Scientist: A glutamine on one strand of the target, a bacterial HicB family protein, is touched by all three CDR loops of our starting nanobody.

The target sequence is: MKQSFTASVWQEEGLFVAQCLEVDIASQGETEEEALVNLKEAMELHFETPIATVLPEIKKFQAEVSVA

The starting nanobody is: QVQLQESGGGLEQPGGSLRLSCATSGVDFISWSLGWYRQAPGKQRELVATFLGVRSTKYADFVEGRFTISRDNAKNTVYLQMNGLRPEDTAVYYCHARLFRRSGRPSEHYWGQGTQVTVSS

Modelled complex:
């Protein structure tokens, strides 16, 4: 069964990091595409084990903040 | 509590082989990055090999195909197979685990106590 997930992607120490927002799983790669492929593989392995987990709902909201 | 314990270091001749092991506890092998660094006397600690994903790996250029990183998830253990050893490989080898934080926060880094590898000419 296909299911959509959301990833946050950033660079750290010369590598791309991709972290799933719905579950606490991350991976890295030398490119953004590699990091996302590695994240997908880690996600697929994670969900091979039966898990009684309620997935969080991700919502957008607006706030006025100071950004450095 | 995160614990990393290296073993398998020792004295070898040039061209010889060693297999390093890192027993881990408190580490998530799916989500954390696991790898090996080394530090020779008077030099900075440098990457040797690391996992980028569950199977994807990266090696430092100086490895030149001589070392292989692997792991046994059931035993919570990471390995470094070192072949074709050279005197310049002499260093303390450290097991390393990296916990990724949410965007905008730095990763947490965990280190073992190290295992000495000595290659005498």

How do they meet?

Colleague: Every structure and binding effect I describe is computed, not measured. Numbering runs sequentially along each chain, without an antibody scheme, so that glutamine is Q28. The nanobody covers the strands around it, a helical surface running from target E34 to H46, and the acidic pair E12 and E13. Substitutions are always in the binder, and they carry forward only when a design improves on the parent sequence, the best so far.

Scientist: Is the L52V/R98Y design a poorer binder than the parent sequence?

Colleague: Yes, it is predicted to be poorer. In the parent, L52 rests on target L15 and Q28 and pairs its backbone with Q28, while R98 forms salt bridges with target E12 and E13. The variant has no reliable pose, so I cannot say which contacts suffer.

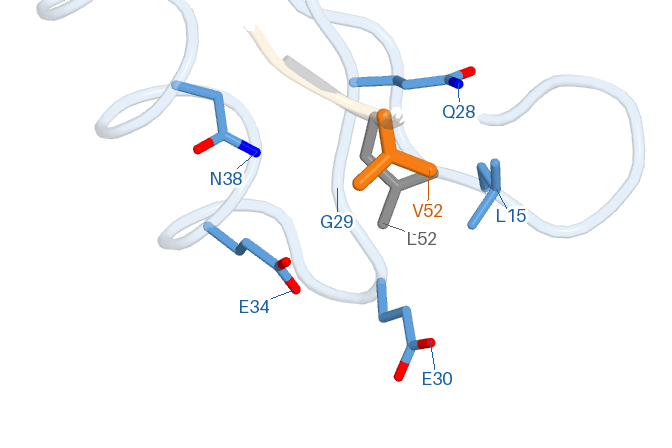
L52V beside target L15, Q28 and N38, with the old side chain gray, the new one orange and target residues blue. Each close-up shows one of several predicted models, with close polar atoms joined by dashes; the text goes by what most predictions agree on, which may be fewer bonds.

Scientist: With R101K/R102V, would the binder hold on more firmly?

Colleague: No, about as firmly as before in the model. Both arginines only graze target W10 and Q19. K101 does likewise and V102 still brushes Q19, so little seems to be at stake.

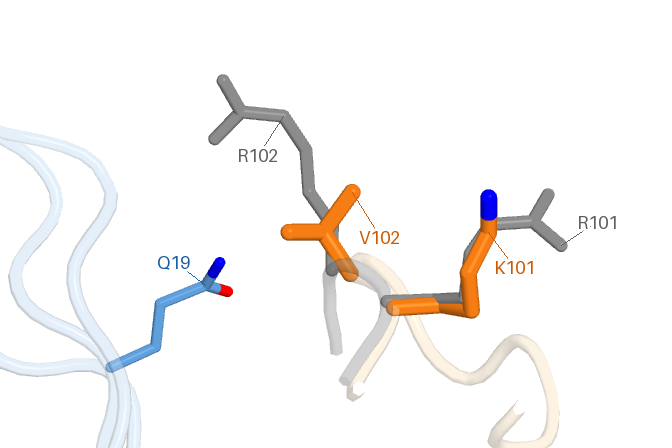
R101K/R102V near target Q19.

Scientist: What happens to binding with S31I/L52Y/R101W?

Colleague: It is predicted to go down. S31 lies lightly against target D24, I25 and A26, L52 sits on L15 and Q28, and R101 skims W10 and Q19. The bulkier replacements may crowd the interface, but there is no dependable structure to show it.

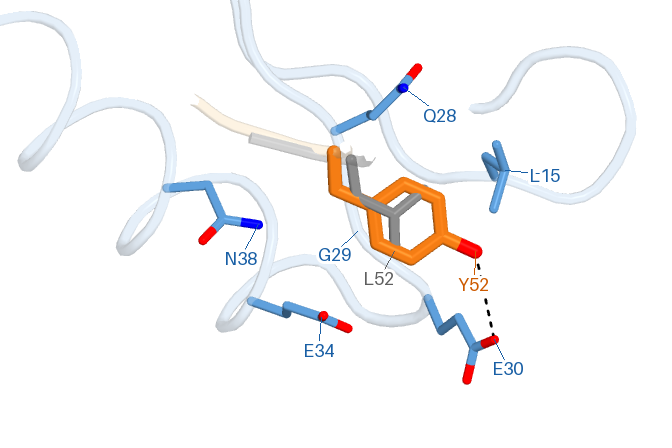
L52Y beside target L15, Q28 and N38.

Scientist: Does I30G/S103P leave binding unchanged?

Colleague: Yes, predicted binding is about the same. Glycine gives up the packing of I30 against target I25, A42, L45 and H46. Proline keeps the contact with target W10, and binder R101 gains a backbone hydrogen bond to Q19. A loss and a gain may be cancelling.

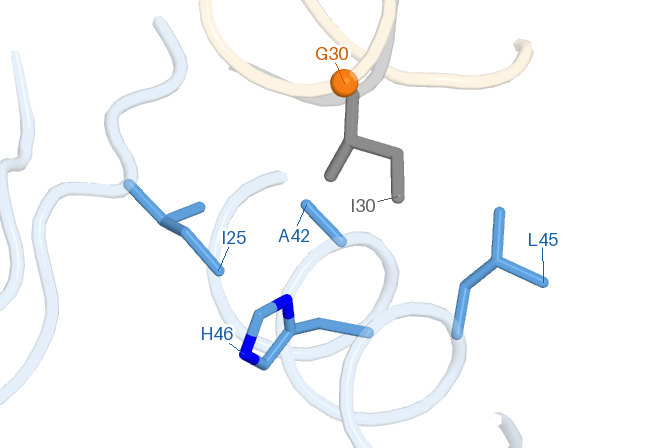
I30G beside target I25, A42, L45 and H46.

Scientist: Can you tell me whether S33T/S103Q damages the interface?

Colleague: Binding is expected to hold. T33 leans on target Q28 where serine makes a hydrogen bond, and Q103 lies against target W10 as serine does. Both positions keep their partners, which may be enough.

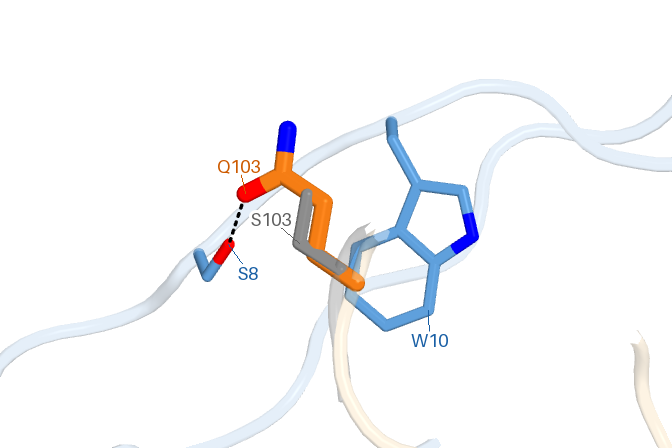
S103Q near target S8 and W10.

Scientist: Evaluate I30V/S103Q: better binder, worse binder, or equivalent?

Colleague: Equivalent, by prediction. Valine is a shorter hydrophobe for the target patch around I25 and L45, and glutamine again replaces the serine beside W10. This variant cannot be placed with confidence, so contacts do not explain the tie.

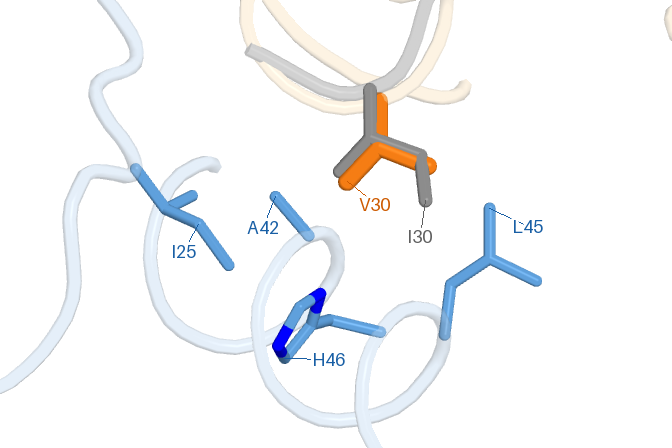
I30V beside target I25, A42, L45 and H46.

Scientist: Is F100Y/R101K a poorer binder than the parent sequence?

Colleague: No, it is modelled as equivalent. F100 lies against target V17, A26 and Q28. Tyrosine trades A26 for E12 and adds a hydrogen bond to Q28, while K101 stays peripheral. The new bond may only repay the cost of taking a hydroxyl out of water.

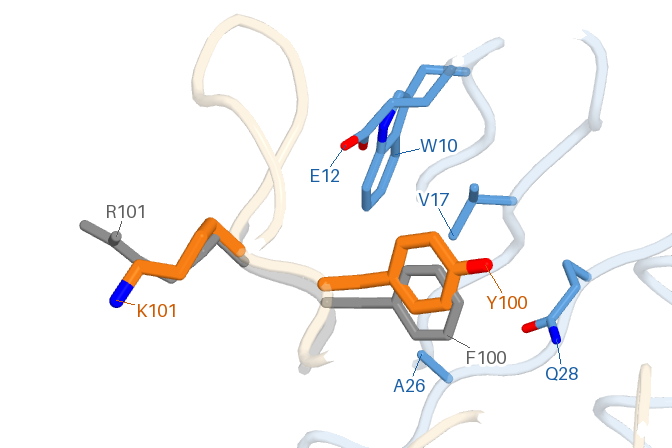
F100Y/R101K among target W10, E12, V17, A26 and Q28.

Scientist: Would S33N/T50S give a firmer hold?

Colleague: No, the computed hold is about the same. In the parent, S33 hydrogen-bonds to target Q28 and T50 has no lasting contact. The variant's pose is uncertain, leaving open whether asparagine takes over that bond.

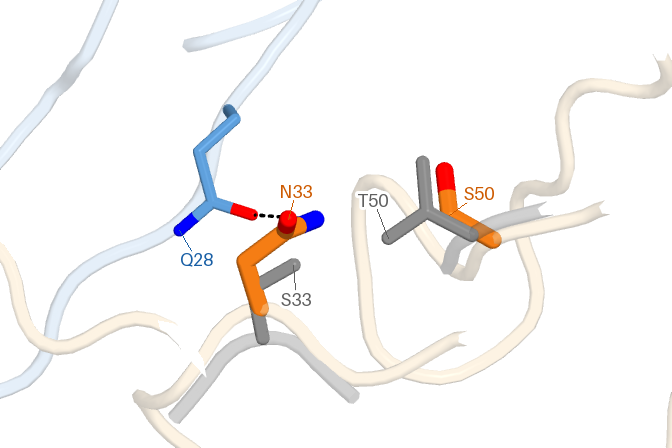
S33N/T50S near target Q28.

Scientist: What happens to binding with S31G/R98L?

Colleague: It is predicted to go up, and this becomes the parent sequence. Where S31 only brushes the target, G31 makes backbone hydrogen bonds to S27 and Q28. L98 gives up the salt bridges to target E12 and E13 and scarcely reaches E13.

Neighbors adjust too. Binder S33 and F51 lose their bonds to Q28, L52 exchanges its backbone pairing with Q28 for other backbone hydrogen bonds to S27 and Q28, and K58 gains a salt bridge with target E30. Glycine's flexibility or the removal of a long arginine may let the loops settle differently on the strand, but neither is tested alone.

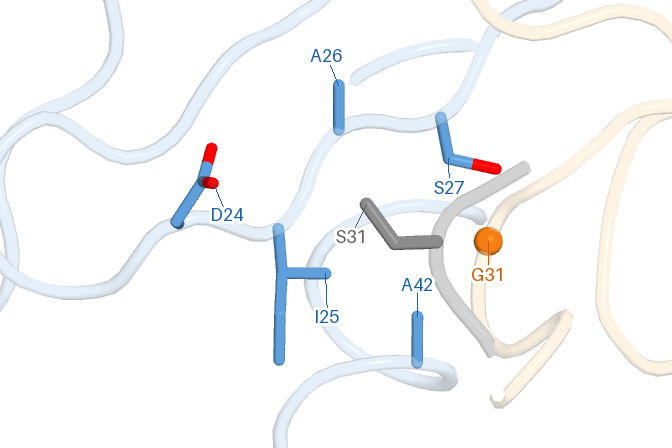
S31G beside target D24, I25, A26, S27 and A42.

Scientist: Does R102A/S103P leave binding unchanged?

Colleague: No, predicted binding goes up, and both substitutions are kept. A102 gives up arginine's packing on target Q19, but P103 settles against W10, which serine only skims in this parent. Binder R101 gains a backbone hydrogen bond to Q19, as in the earlier design with P103. That suggests proline shapes the loop while offering its ring to the tryptophan.

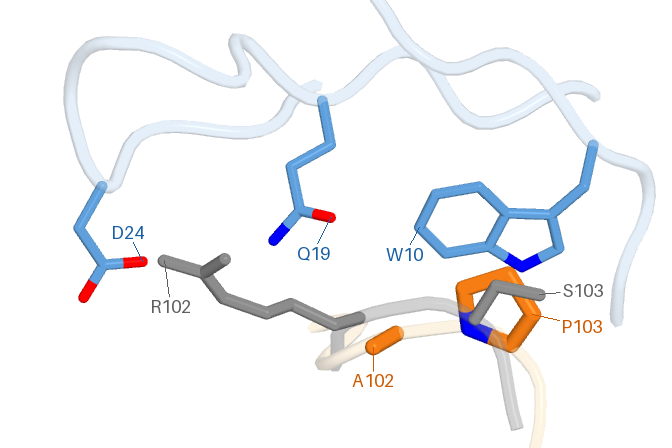
R102A/S103P near target W10, Q19 and D24.

Scientist: Can you tell me whether G31I/L52Y damages the interface?

Colleague: Yes, binding is expected to suffer badly. Both original residues make backbone hydrogen bonds to target S27 and Q28, and L52 also rests on L15. No trustworthy pose emerges, but larger side chains plausibly prevent so close an approach.

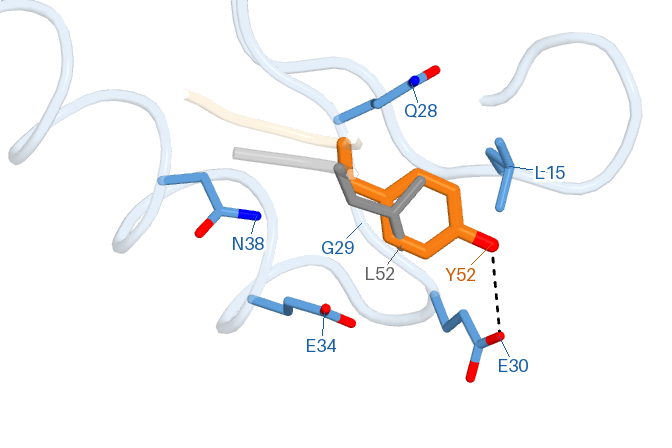
L52Y near target L15, Q28, G29 and E30.

Scientist: Evaluate V54K/P103G: better, worse, or equivalent?

Colleague: A far worse binder, by prediction. The design replaces a valine lying on target E41 and A42, and the proline lying on W10. Glycine could loosen CDR3, and lysine might fit the helix poorly despite the nearby acid. Without a settled pose, both remain guesses.

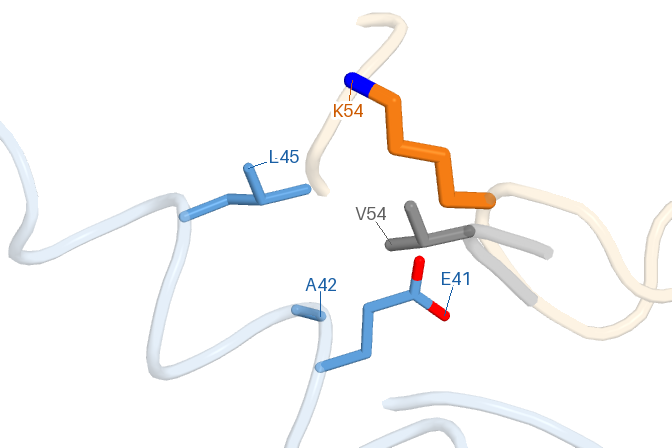
V54K beside target E41, A42 and L45.

Scientist: Is W32Y/L98R a poorer binder than the parent sequence?

Colleague: Yes, far poorer in the model. Y32 loses tryptophan's faint contact with target A26 and Q28. R98 recovers its salt bridges with E12 and E13 and hydrogen-bonds to Q28. The starting bonds from binder S33, F51 and L52 to Q28 return, while G31 loses its bonds to the strand and L52 its bond to S27. I infer that arginine favors the earlier arrangement, and that attractive salt bridges can cost more elsewhere than they earn. W32Y may share the blame.

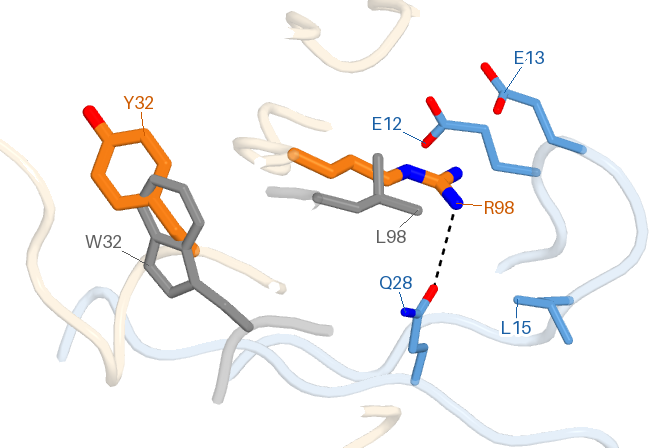
W32Y/L98R among target E12, E13, L15 and Q28.

Scientist: With L52S/R55K, would the binder hold on more firmly?

Colleague: No, it is predicted to hold much less firmly. Serine lacks the hydrophobic bulk that L52 sets against target L15, and lysine, though positive, may not reproduce the salt bridge from R55 to target E41. The new contacts cannot be reliably assigned.

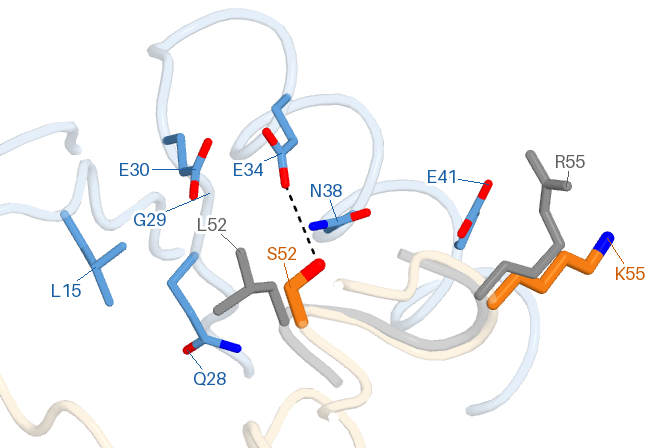
L52S/R55K near target L15, Q28, N38 and E41.

Scientist: What happens to binding with V54E/L99R/R101L?

Colleague: Predicted binding goes up, making this the parent sequence. L99 has no steady partner, whereas R99 forms a salt bridge with target D24. E54 packs against target E41 and L45 instead of E41 and A42, presumably using its methylene groups, since the like charges should repel. L101 keeps the bond to target Q19, which runs through the backbone. Binder L52 also gains packing on G29 and a backbone hydrogen bond to N38. The salt bridge is an appealing explanation, but the substitutions arrive together.

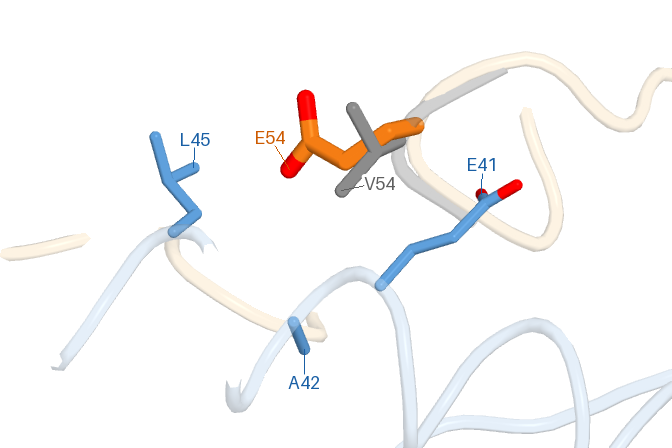
V54E beside target E41, A42 and L45.

Scientist: Does G53R/L98Y/S107R leave binding unchanged?

Colleague: No, computed binding falls sharply. In the parent, G53 just reaches target S27 and N38, L98 grazes E13, and S107 hydrogen-bonds to E13. Every replacement is larger, so crowding is plausible, though no convincing pose confirms it.

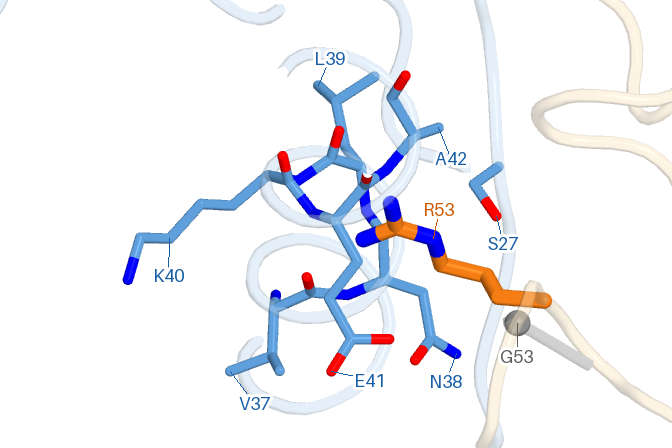
G53R laid onto the parent's pose, near target S27, N38, E41 and A42.

Scientist: Can you tell me whether S33Y/S56F/S107N damages the interface?

Colleague: Yes, predicted binding suffers greatly. S33 sits against target Q28, while S56 and S107 hydrogen-bond to target E34 and E13 respectively. Phenylalanine's side chain cannot make such a bond, and tyrosine may be too large beside Q28. The variant's placement is unresolved.

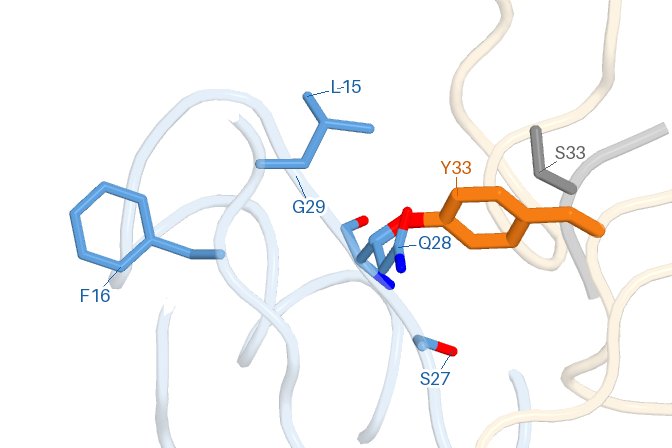
S33Y beside target L15, F16, S27, Q28 and G29.

Scientist: Evaluate W32H/L52N: better, worse, or equivalent?

Colleague: Far worse, as modelled. W32 touches the target only lightly, but L52 now nestles against L15, Q28, G29 and E30, with backbone hydrogen bonds to S27, Q28 and N38. Asparagine is similar in size to leucine but polar, and probably suits that packing poorly. No clear pose separates its effect from the histidine's.

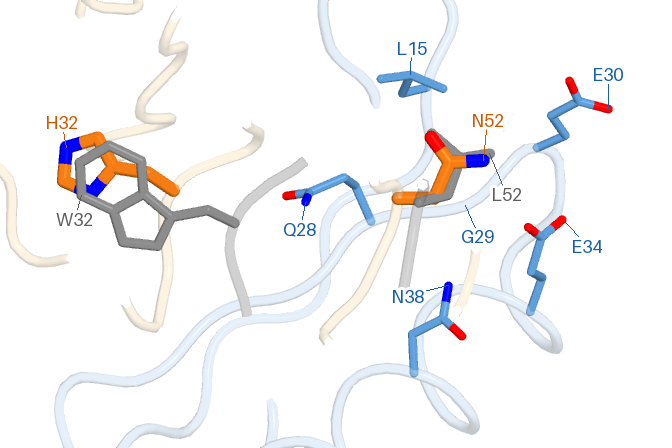
W32H/L52N near target L15, Q28, G29, E30 and N38.

Scientist: Is G53L/P103I a poorer binder than the parent sequence?

Colleague: Yes, it is expected to be much poorer. Leucine adds bulk where G53 passes target S27 and N38, and isoleucine removes proline's constraint beside W10. A glycine with little contact may still have no room to grow, though that is inference, as the variant has no dependable pose.

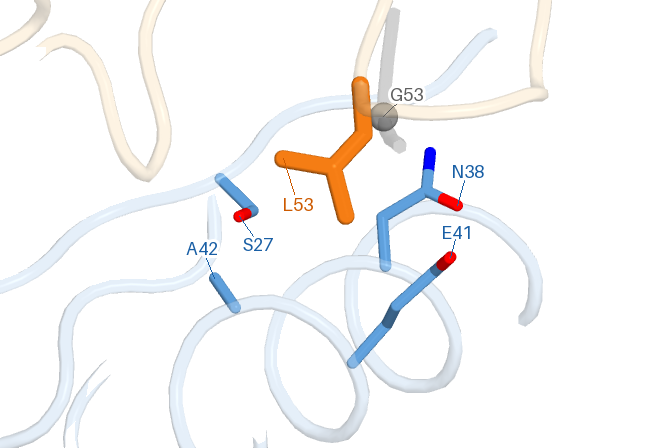
G53L beside target S27, N38, E41 and A42.

Scientist: Which design is best overall?

Colleague: The one carrying S31G/V54E/R98L/L99R/R101L/R102A/S103P. It is predicted to bind far better than the start, with moderate confidence in its modelled interface.

Its sequence is: QVQLQESGGGLEQPGGSLRLSCATSGVDFIGWSLGWYRQAPGKQRELVATFLGERSTKYADFVEGRFTISRDNAKNTVYLQMNGLRPEDTAVYYCHALRFLAPGRPSEHYWGQGTQVTVSS

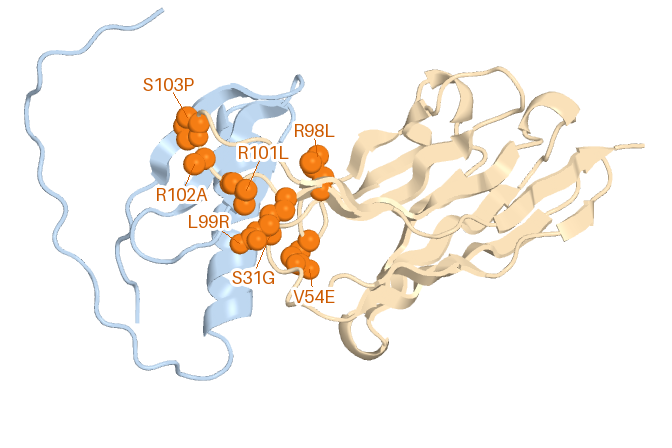
The final complex, with the target pale blue, the binder pale orange and side chains that differ from the start as orange spheres.

Scientist: So what does this target want from a binder?

Colleague: The predictions favor a close backbone approach to target S27 and Q28, with glycine at binder positions 31 and 53, a small residue at 33 and leucine at 52. In CDR3, they favor an aromatic ring at 100 against target V17 and Q28, proline at 103 against W10, and a backbone bond from 101 to Q19, where the side chain seems to matter less.

Around that center, the best design meets the target's acids with positive or polar side chains: R55 at E41, R99 at D24, S56 at E34, and S107 and H109 at E13. Binder I30 and E54 supply packing against the helix.

The predictions disfavor designs that replace L52, put bulk at 31, 33, 53 or 56, remove P103, or restore arginine at 98, although each of those changes comes with other substitutions. On this acidic surface, they favor charge pairing where it leaves the fit against the Q28 strand intact.